Engineer: The target is the bacterial Pleckstrin homology domain-containing protein from Humibacillus sp. DSM 29435, possibly just one domain of it: MDRVGDVLTDDEDLVAIVATFQRLIAVTSRRLLLLEKSGDYSVIRNNQISSIEVSDGRGQEKFLKIYFGGGLSRTISVPGKRQATAIVSAAAR

The starting nanobody, numbered sequentially along its chain, is: QVQLVESGGGLVQAEGSLRLSCLVSGDIPSVYIAGWYRQAPGKQREFVARITSGGRTYYADSVRGRFTISKDNSKKTLYLQMGSLQPEDTAVYYCRLVGDFEYWGQGTQVTVSS

The two are predicted to dock like this:
Amino acid sequence: MDRVGDVLTDDEDLVAIVATFQRLIAVTSRRLLLLEKSGDYSVIRNNQISSIEVSDGRGQEKFLKIYFGGGLSRTISVPGKRQATAIVSAAAR
Amino acid sequence: QVQLVESGGGLVQAEGSLRLSCLVSGDIPSVYIAGWYRQAPGKQREFVARITSGGRTYYADSVRGRFTISKDNSKKTLYLQMGSLQPEDTAVYYCRLVGDFEYWGQGTQVTVSS
């Protein structure tokens, strides 16, 4: 978490941060960053996202299935609707 | 929801100092980045400083060494200590917090006279 600012570029603005049990999810003007507790992270560029599908998990949990072109996808979980909306809204910019 | 209210702006002489405050109310997320932005007349809004929920700080080159961002978690308050102020620092200063949503204050005017 504390180093998320180190990866921002001059024109890149942080739009949302969502903390989950498994990871920290940061959405910027250019990309989605999935920061694992191990210290590893993945990058999904906003222009590579074709759609995001939201579905229910246990309790308030939501799943976001993030589709890239060519049939590729990645699923992440967030603790609730508010966090899911924040990611979807930020990524749609 | 989160609400941000800035205060401490005003008129100050060049080389002077001013401290801005930003009172944060509502349900503050445990993980966030908070900061200050400014907008001078006829210019685009620009980044000034940011601080993470863990306390790591970042500054624009134009203010590094002159401005200090800090926070007081018990008072839910973000600060910007501005020193060595110049007329070029004249702008509306906005507080910002980014967590699951981004939140902006209404801004406070800082005017630096020569």
């Amino acid at each position: 978490m504390d180093r998320v600012g180190d990866v921002l570029t001059d024109d890149e603005d942080l739009v949302a941060i969502v903390a989950t049990f498994q990871r920290l999810i940061a959405v910027t003007s250019r990309r989605l960053l999935l920061l694992e507790k191990s210290g590893d992270y993945s990058v999904i560029r906003n222009n590579q996202i074709s759609s995001i599908e939201v579905s229910d998990g246990r309790g308030q949990e939501k799943f976001l299935k993030i589709y890239f072109g060519g049939g590729l996808s990645r699923t992440i979980s967030v603790p609730g609707k508010r966090q899911a909306t924040a990611i979807v809204s930020a990524a749609a910019r | 929801q989160v609400q941000l209210v800035e205060s401490g702006g005003g008129l100050v002489q060049a080389e002077g100092s001013l401290r801005l405050s930003c009172l944060v109310s509502g349900d503050i997320p445990s993980v966030y980045i908070a900061g200050w932005y400014r907008q001078a007349p006829g210019k685009q809004r620009e980044f000034v400083a940011r601080i993470t929920s863990g306390g790591r700080t970042y500054y624009a080159d134009s203010v590094r060494g002159r401005f200090t961002i800090s926070k007081d978690n018990s008072k839910k308050t973000l600060y910007l200590q501005m020193g060595s102020l110049q007329p070029e620092d004249t702008a509306v200063y906005y507080c910002r917090l980014v967590g699951d949503f981004e939140y902006w204050g209404q801004g406070t005017q800082v005017t630096v006279s020569s």

Analyst: Every structure and outcome here is a computed prediction, not a laboratory measurement.

Engineer: Is the nanobody likely to gain or lose affinity with Ile33Thr, in CDR1?

Analyst: Likely neither; predicted affinity holds. The starting design has no reliable placement on the target, so although the smaller, more polar Thr33 rests against target Leu14, there are no earlier contacts to compare. The starting design remains the current lead.

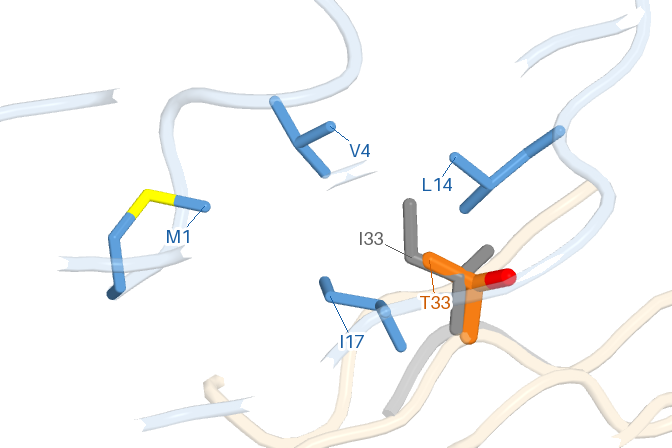
Ile33Thr near target Val4, Leu14 and Ile17, with the old side chain gray, the new one orange and target residues blue. Dashes in these pictures mark polar contacts in a single prediction; a bond that most other predictions lack is treated as absent in the text.

Engineer: Is Arg96Gly, in CDR3, an improvement or a regression?

Analyst: A predicted regression, so Arg96 stays. Glycine removes a long, charged side chain, but neither design docks convincingly, so contacts cannot explain the loss.

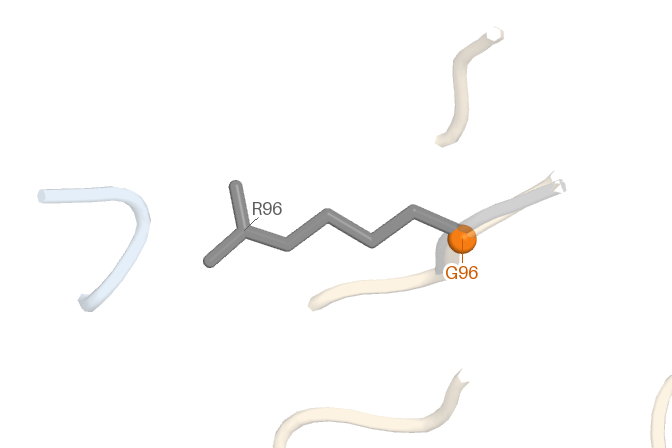
Arg96Gly, with the old binder laid onto the new pose and no target residue close enough to draw.

Engineer: Would adopting Glu102Pro, also in CDR3, improve our hit?

Analyst: Yes, a large predicted improvement, making this the current lead. The nanobody now has a credible pose, with Pro102 against target Val15. A nonpolar ring plausibly suits that valine better than a carboxylate does, and may also stiffen the loop.

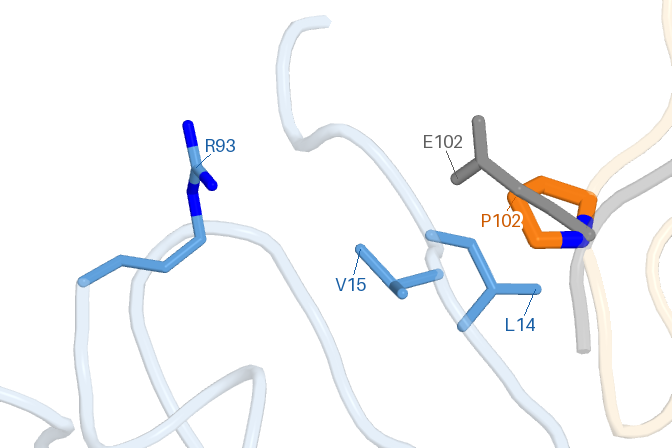
Glu102Pro with target Leu14, Val15 and Arg93.

Engineer: Does affinity rise or fall with Gly54Asp in CDR2 plus Gly99Gln in CDR3?

Analyst: It is predicted to fall, so both glycines stay. Position 99 keeps its backbone hydrogen bond to target Ile17, and binder Tyr103 gains a bond to target Arg82. However, position 54 loses its light touch on target Asp2, and binder Thr52 loses its hydrogen bond there. Repulsion between the aspartates is plausible, though neither substitution is isolated.

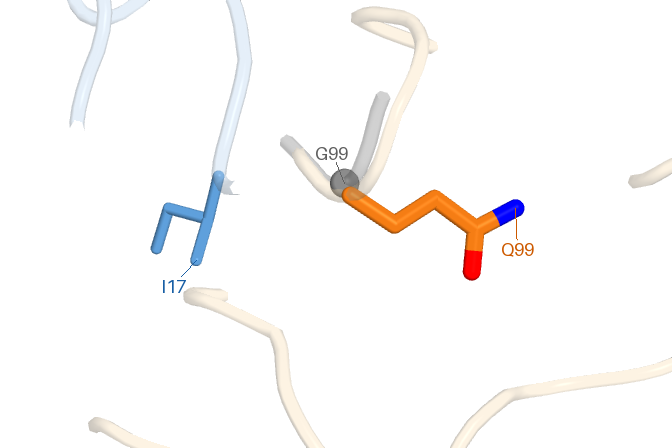
Gly99Gln with target Ile17.

Engineer: Is Tyr58Ala, in CDR2, a step forward or back?

Analyst: A step back in predicted binding, and it is dropped. Tyr58 lies against target Gly5 and Asp6 and hydrogen-bonds to Asp6; alanine makes no lasting contact. Binder Arg50 and Thr52 pick up contacts, apparently too little to compensate.

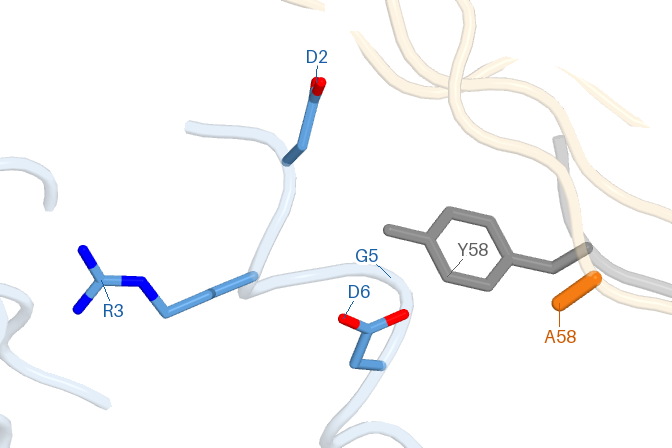
Tyr58Ala with target Asp2, Arg3, Gly5 and Asp6.

Engineer: Would switching to Gly54Arg with Arg56Ser, both in CDR2, help?

Analyst: No, a predicted setback, so the current lead stands. Arg54 reaches target Met1 and Ser56 hydrogen-bonds to target Asp2, but Arg56's salt bridge to target Asp6 disappears, as does binder Val31's contact with target Ala19. The lost charge pair may matter, though the substitutions cannot be separated.

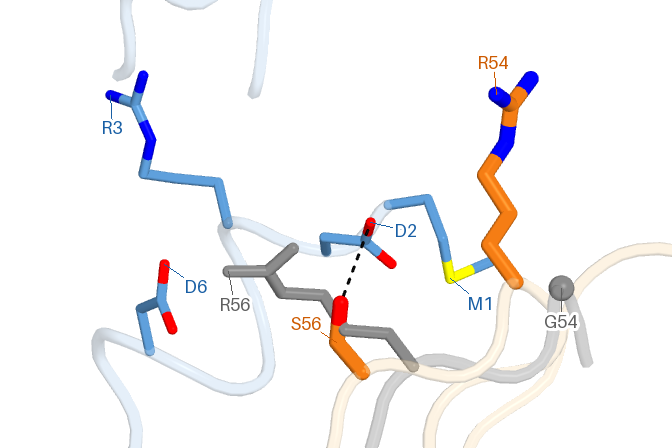
Arg56Ser and Gly54Arg with target Met1, Asp2, Arg3 and Asp6.

Engineer: Do Val98Trp and Pro102Trp together, in CDR3, gain or lose affinity?

Analyst: They are expected to lose a great deal, and neither is kept. Val98 sits against target Leu14, Val15 and Ala16, and Pro102 against Val15. With the tryptophans, no dependable pose remains, suggesting that this surface cannot accommodate both large rings.

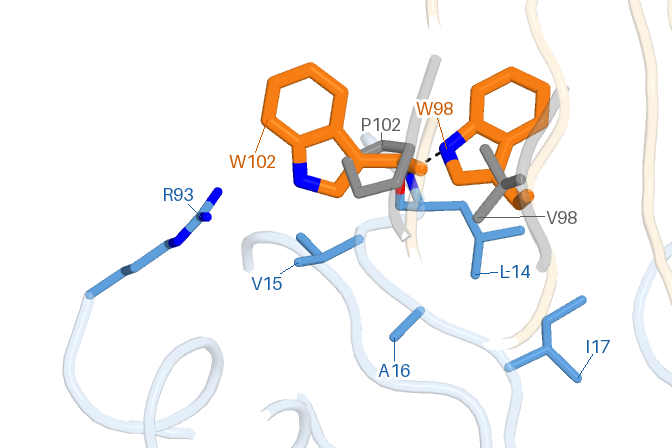
Val98Trp and Pro102Trp with target Leu14 through Ile17 and Arg93.

Engineer: Is Tyr58Asn with Asp100Leu, in CDR2 and CDR3 respectively, an improvement or a regression?

Analyst: A predicted improvement, and the pair enters the current lead. Unlike alanine, Asn58 preserves contact with target Gly5 and a hydrogen bond to target Asp6. Leu100 gives up aspartate's salt bridge to target Arg82 and hydrogen bond to Gln83, instead nestling against both and Ala86 in that helix. Binder Arg50 and Arg56 also gain contacts. Nonpolar packing may outweigh the lost polar bonds, but neither substitution can take sole credit.

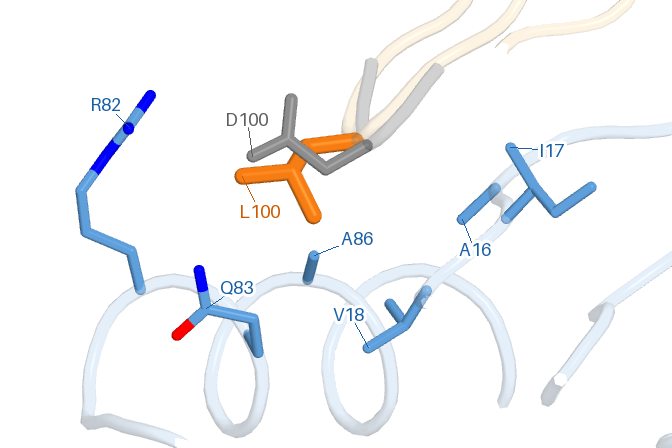
Asp100Leu with target Ile17, Val18, Arg82, Gln83 and Ala86.

Engineer: Would taking Ile33Leu, in CDR1, improve our hit?

Analyst: Yes, predicted binding improves, and Leu33 joins the current lead. Isoleucine touches target Val4, Leu14 and Ile17, whereas leucine keeps only Leu14. Its different branching may fit more comfortably, but the contacts do not explain the gain.

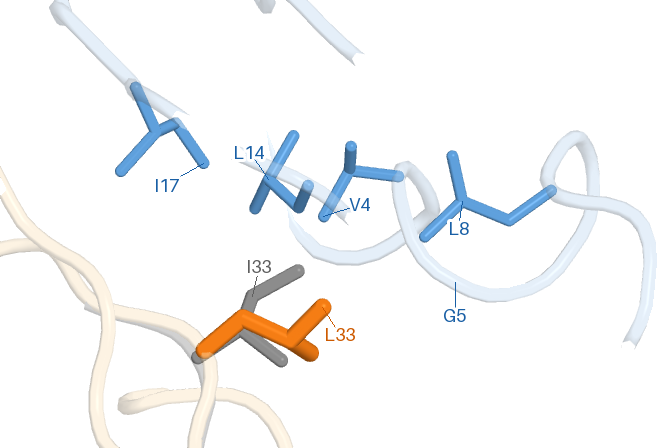
Ile33Leu with target Val4, Gly5, Leu8, Leu14 and Ile17.

Engineer: Is Gly55Ala, in CDR2, likely to raise or lower affinity?

Analyst: Likely neither; modelled affinity holds, and Gly55 stays. Either residue only grazes target Asp2, so the methyl group seems to add little. Binder Arg56 loses its backbone hydrogen bond to Asp2 without evident cost.

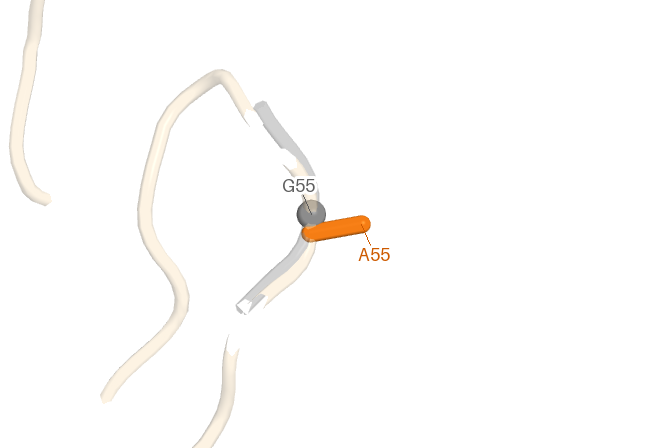
Gly55Ala, with no target residue close enough to draw.

Engineer: How does Arg50Ile in CDR2 with Phe101Ser in CDR3 compare with the current lead?

Analyst: A large predicted regression, so it is set aside. Arg50 hydrogen-bonds to the backbone of target Gly5 and leans on target Leu8, while Phe101 only brushes target Val15. The variant has no trustworthy placement. Isoleucine's side chain cannot donate that bond, but losing the phenylalanine could also disturb CDR3.

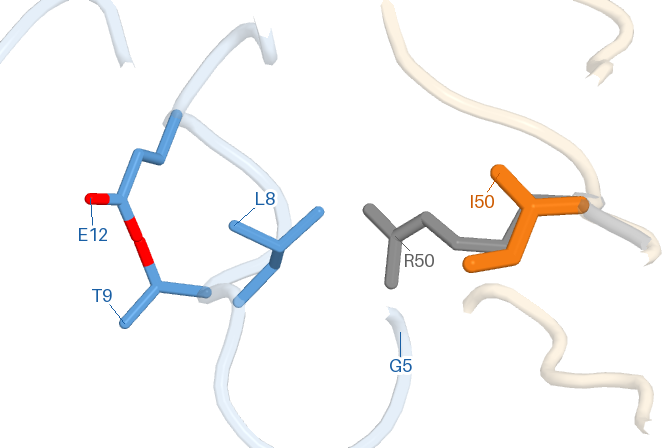
Arg50Ile, laid onto the earlier design's pose, with target Gly5, Leu8, Thr9 and Glu12.

Engineer: Would swapping in Leu100Asn, in CDR3, give us a better binder?

Analyst: No, a major predicted setback; Leu100 stays. Its packing against target Arg82, Gln83 and Ala86 gives way to faint contacts with target Ala16, Ile17 and Gln83, and binder Val31 loses target Ala19. Asparagine seemingly offers neither leucine's nonpolar surface nor the earlier aspartate's salt bridge.

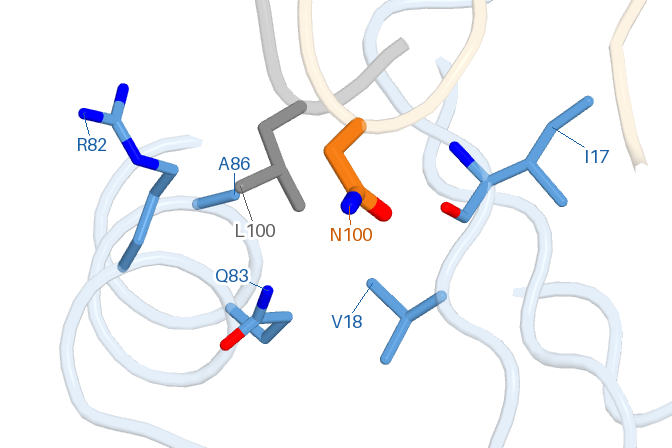
Leu100Asn with target Ile17, Val18, Arg82, Gln83 and Ala86.

Engineer: Is Thr52Trp, in CDR2, likely to gain or lose affinity?

Analyst: Likely to lose heavily in the prediction, so Thr52 stays. Threonine hydrogen-bonds to target Asp2. Tryptophan gives up that bond while spreading across target Asp2, Val4, Gly5, Leu14 and Ile17. Binder Arg50 and Asn58 lose their hydrogen bonds to target Gly5 and Asp6, so the ring probably displaces its neighbors.

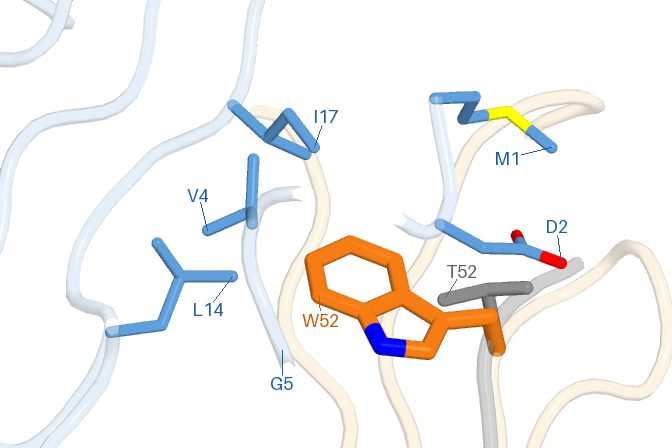
Thr52Trp with target Met1, Asp2, Val4, Gly5, Leu14 and Ile17.

Engineer: Is Arg50Lys with Leu100Phe an improvement or a regression?

Analyst: A severe predicted regression, and neither is kept. The pose becomes uncertain, leaving no assurance of Arg50's bond to target Gly5 or Leu100's fit against the target helix. Lysine keeps the charge but lacks arginine's reach, and phenylalanine is bulkier than leucine; either could be responsible.

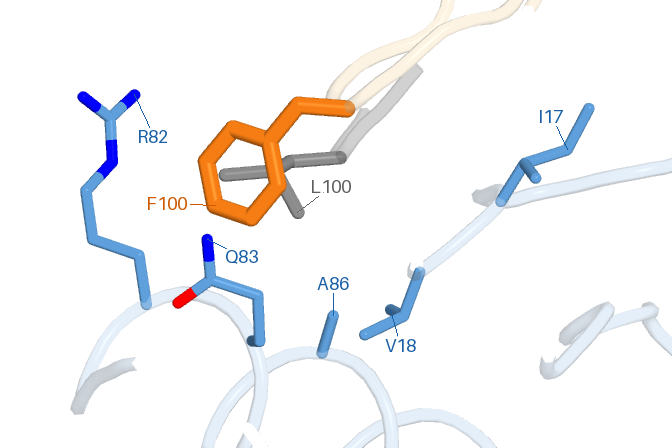
Leu100Phe with target Ile17, Val18, Arg82, Gln83 and Ala86.

Engineer: Would adopting Thr52Tyr with Gly55Ala improve our hit?

Analyst: No, a large predicted setback, leaving the current lead unchanged. Tyr52 covers target Met1, Asp2, Val4 and Gly5 and bonds to Gly5's backbone, but the hydrogen bonds from binder Arg50 and Asn58 vanish, as with tryptophan. Ala55 still only skims Asp2 and is neutral alone, so tyrosine is the likely cause.

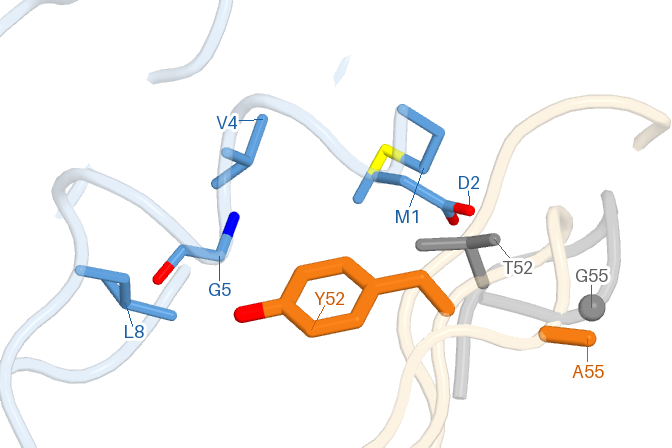
Thr52Tyr and Gly55Ala with target Met1, Asp2, Val4, Gly5 and Leu8.

Engineer: Which way does affinity move with Asn58Met plus Leu100Tyr?

Analyst: Sharply down in the prediction, so both are dropped. Tyr100 retains the helix contacts, adds target Val18 and hydrogen-bonds to target Gln83. Met58, however, loses the bond to target Asp6 and scarcely meets Gly5, while binder Arg50 and Arg56 also lose hydrogen bonds. A weakened CDR2 network could explain this, but tyrosine's bulk may contribute.

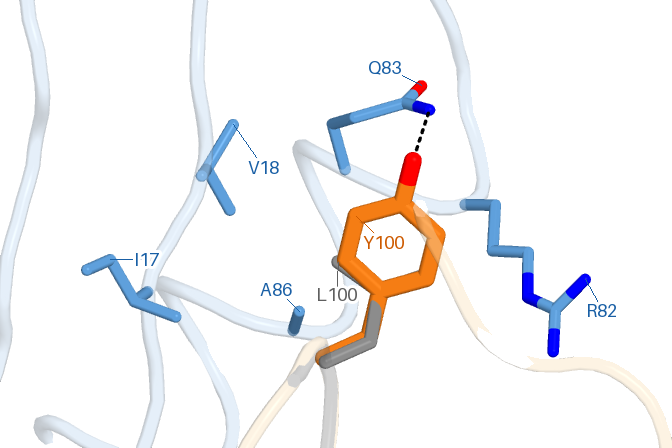
Leu100Tyr with target Ile17, Val18, Arg82, Gln83 and Ala86.

Engineer: Is Asn58Ile with Arg96Lys better or worse than the current lead?

Analyst: Predicted to be much worse, and it is not carried forward. Lys96 keeps arginine's hydrogen bond to the backbone of target Leu14 and adds a salt bridge to target Asp13. Ile58 touches target Gly5 but cannot bond to Asp6, and binder Arg50 shifts its bond from Gly5 to target Thr9. The pattern suggests that position 58 needs a hydrogen-bond donor, although lysine's effect is not isolated.

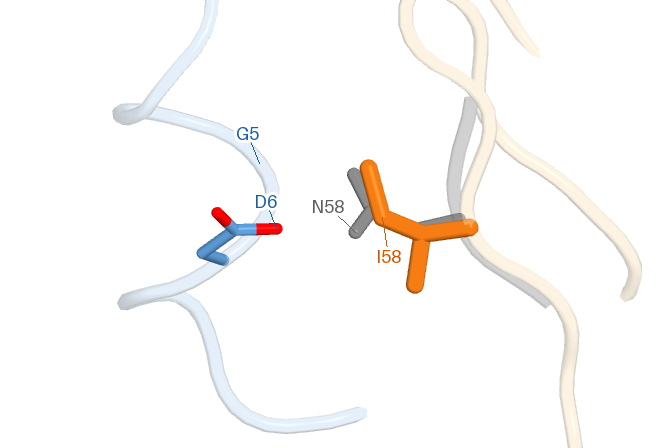
Asn58Ile with target Gly5 and Asp6.

Engineer: Would swapping in Gly54Pro, in CDR2, improve our hit?

Analyst: No, it is predicted to be a lateral change, so Gly54 stays. Proline trades glycine's backbone hydrogen bond to target Asp2 for packing against Met1 and Asp2, and binder Arg56 loses its backbone bond there too. These effects may roughly cancel.

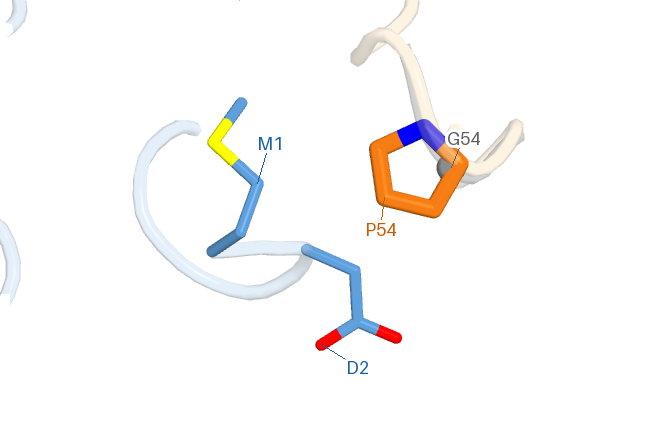
Gly54Pro with target Met1 and Asp2.

Engineer: Which design is best overall?

Analyst: The one carrying Ile33Leu, Tyr58Asn, Asp100Leu and Glu102Pro, with a confidently modelled interface and far better predicted binding than the start: QVQLVESGGGLVQAEGSLRLSCLVSGDIPSVYLAGWYRQAPGKQREFVARITSGGRTNYADSVRGRFTISKDNSKKTLYLQMGSLQPEDTAVYYCRLVGLFPYWGQGTQVTVSS

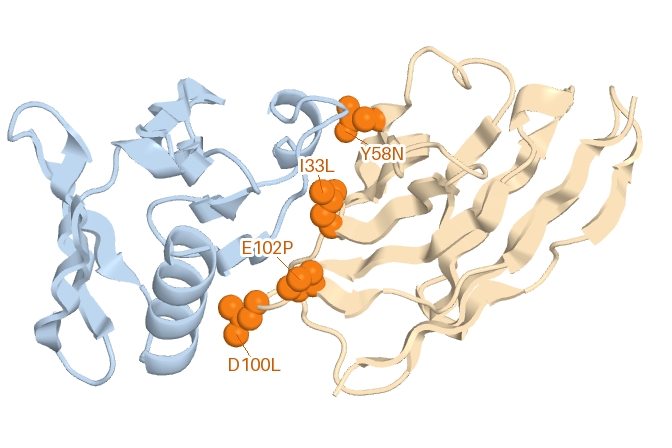
The final complex, with the target pale blue, the binder pale orange and side chains that differ from the start as orange spheres.

Engineer: What does this target want from a binder?

Analyst: The predictions favor compact nonpolar side chains along the target's Leu14 to Ala19 stretch: binder Val31, Leu33, Val98 and Pro102, with Arg96 and Gly99 hydrogen-bonding to the target backbone. Binder Leu100 suits the helix face of target Arg82, Gln83 and Ala86, and framework Phe47 meets target Asp10.

At the target's acidic N-terminus, they favor a polar CDR2 network: binder Arg50 to the Gly5 backbone, small Thr52 to Asp2, and positively charged Arg56 and hydrogen-bonding Asn58 to Asp6. Binder positions 54 and 55 tolerate proline and alanine, respectively, without gain.

They disfavor aromatic rings at binder position 52, asparagine at 100, glycine at 96 and side chains that cannot hydrogen-bond at 58. On evidence from paired substitutions only, they also discourage replacing Arg50 or Arg56, or putting large rings at 98, 100 and 102. Extra contact does not appear to pay when it disrupts the surrounding hydrogen bonds.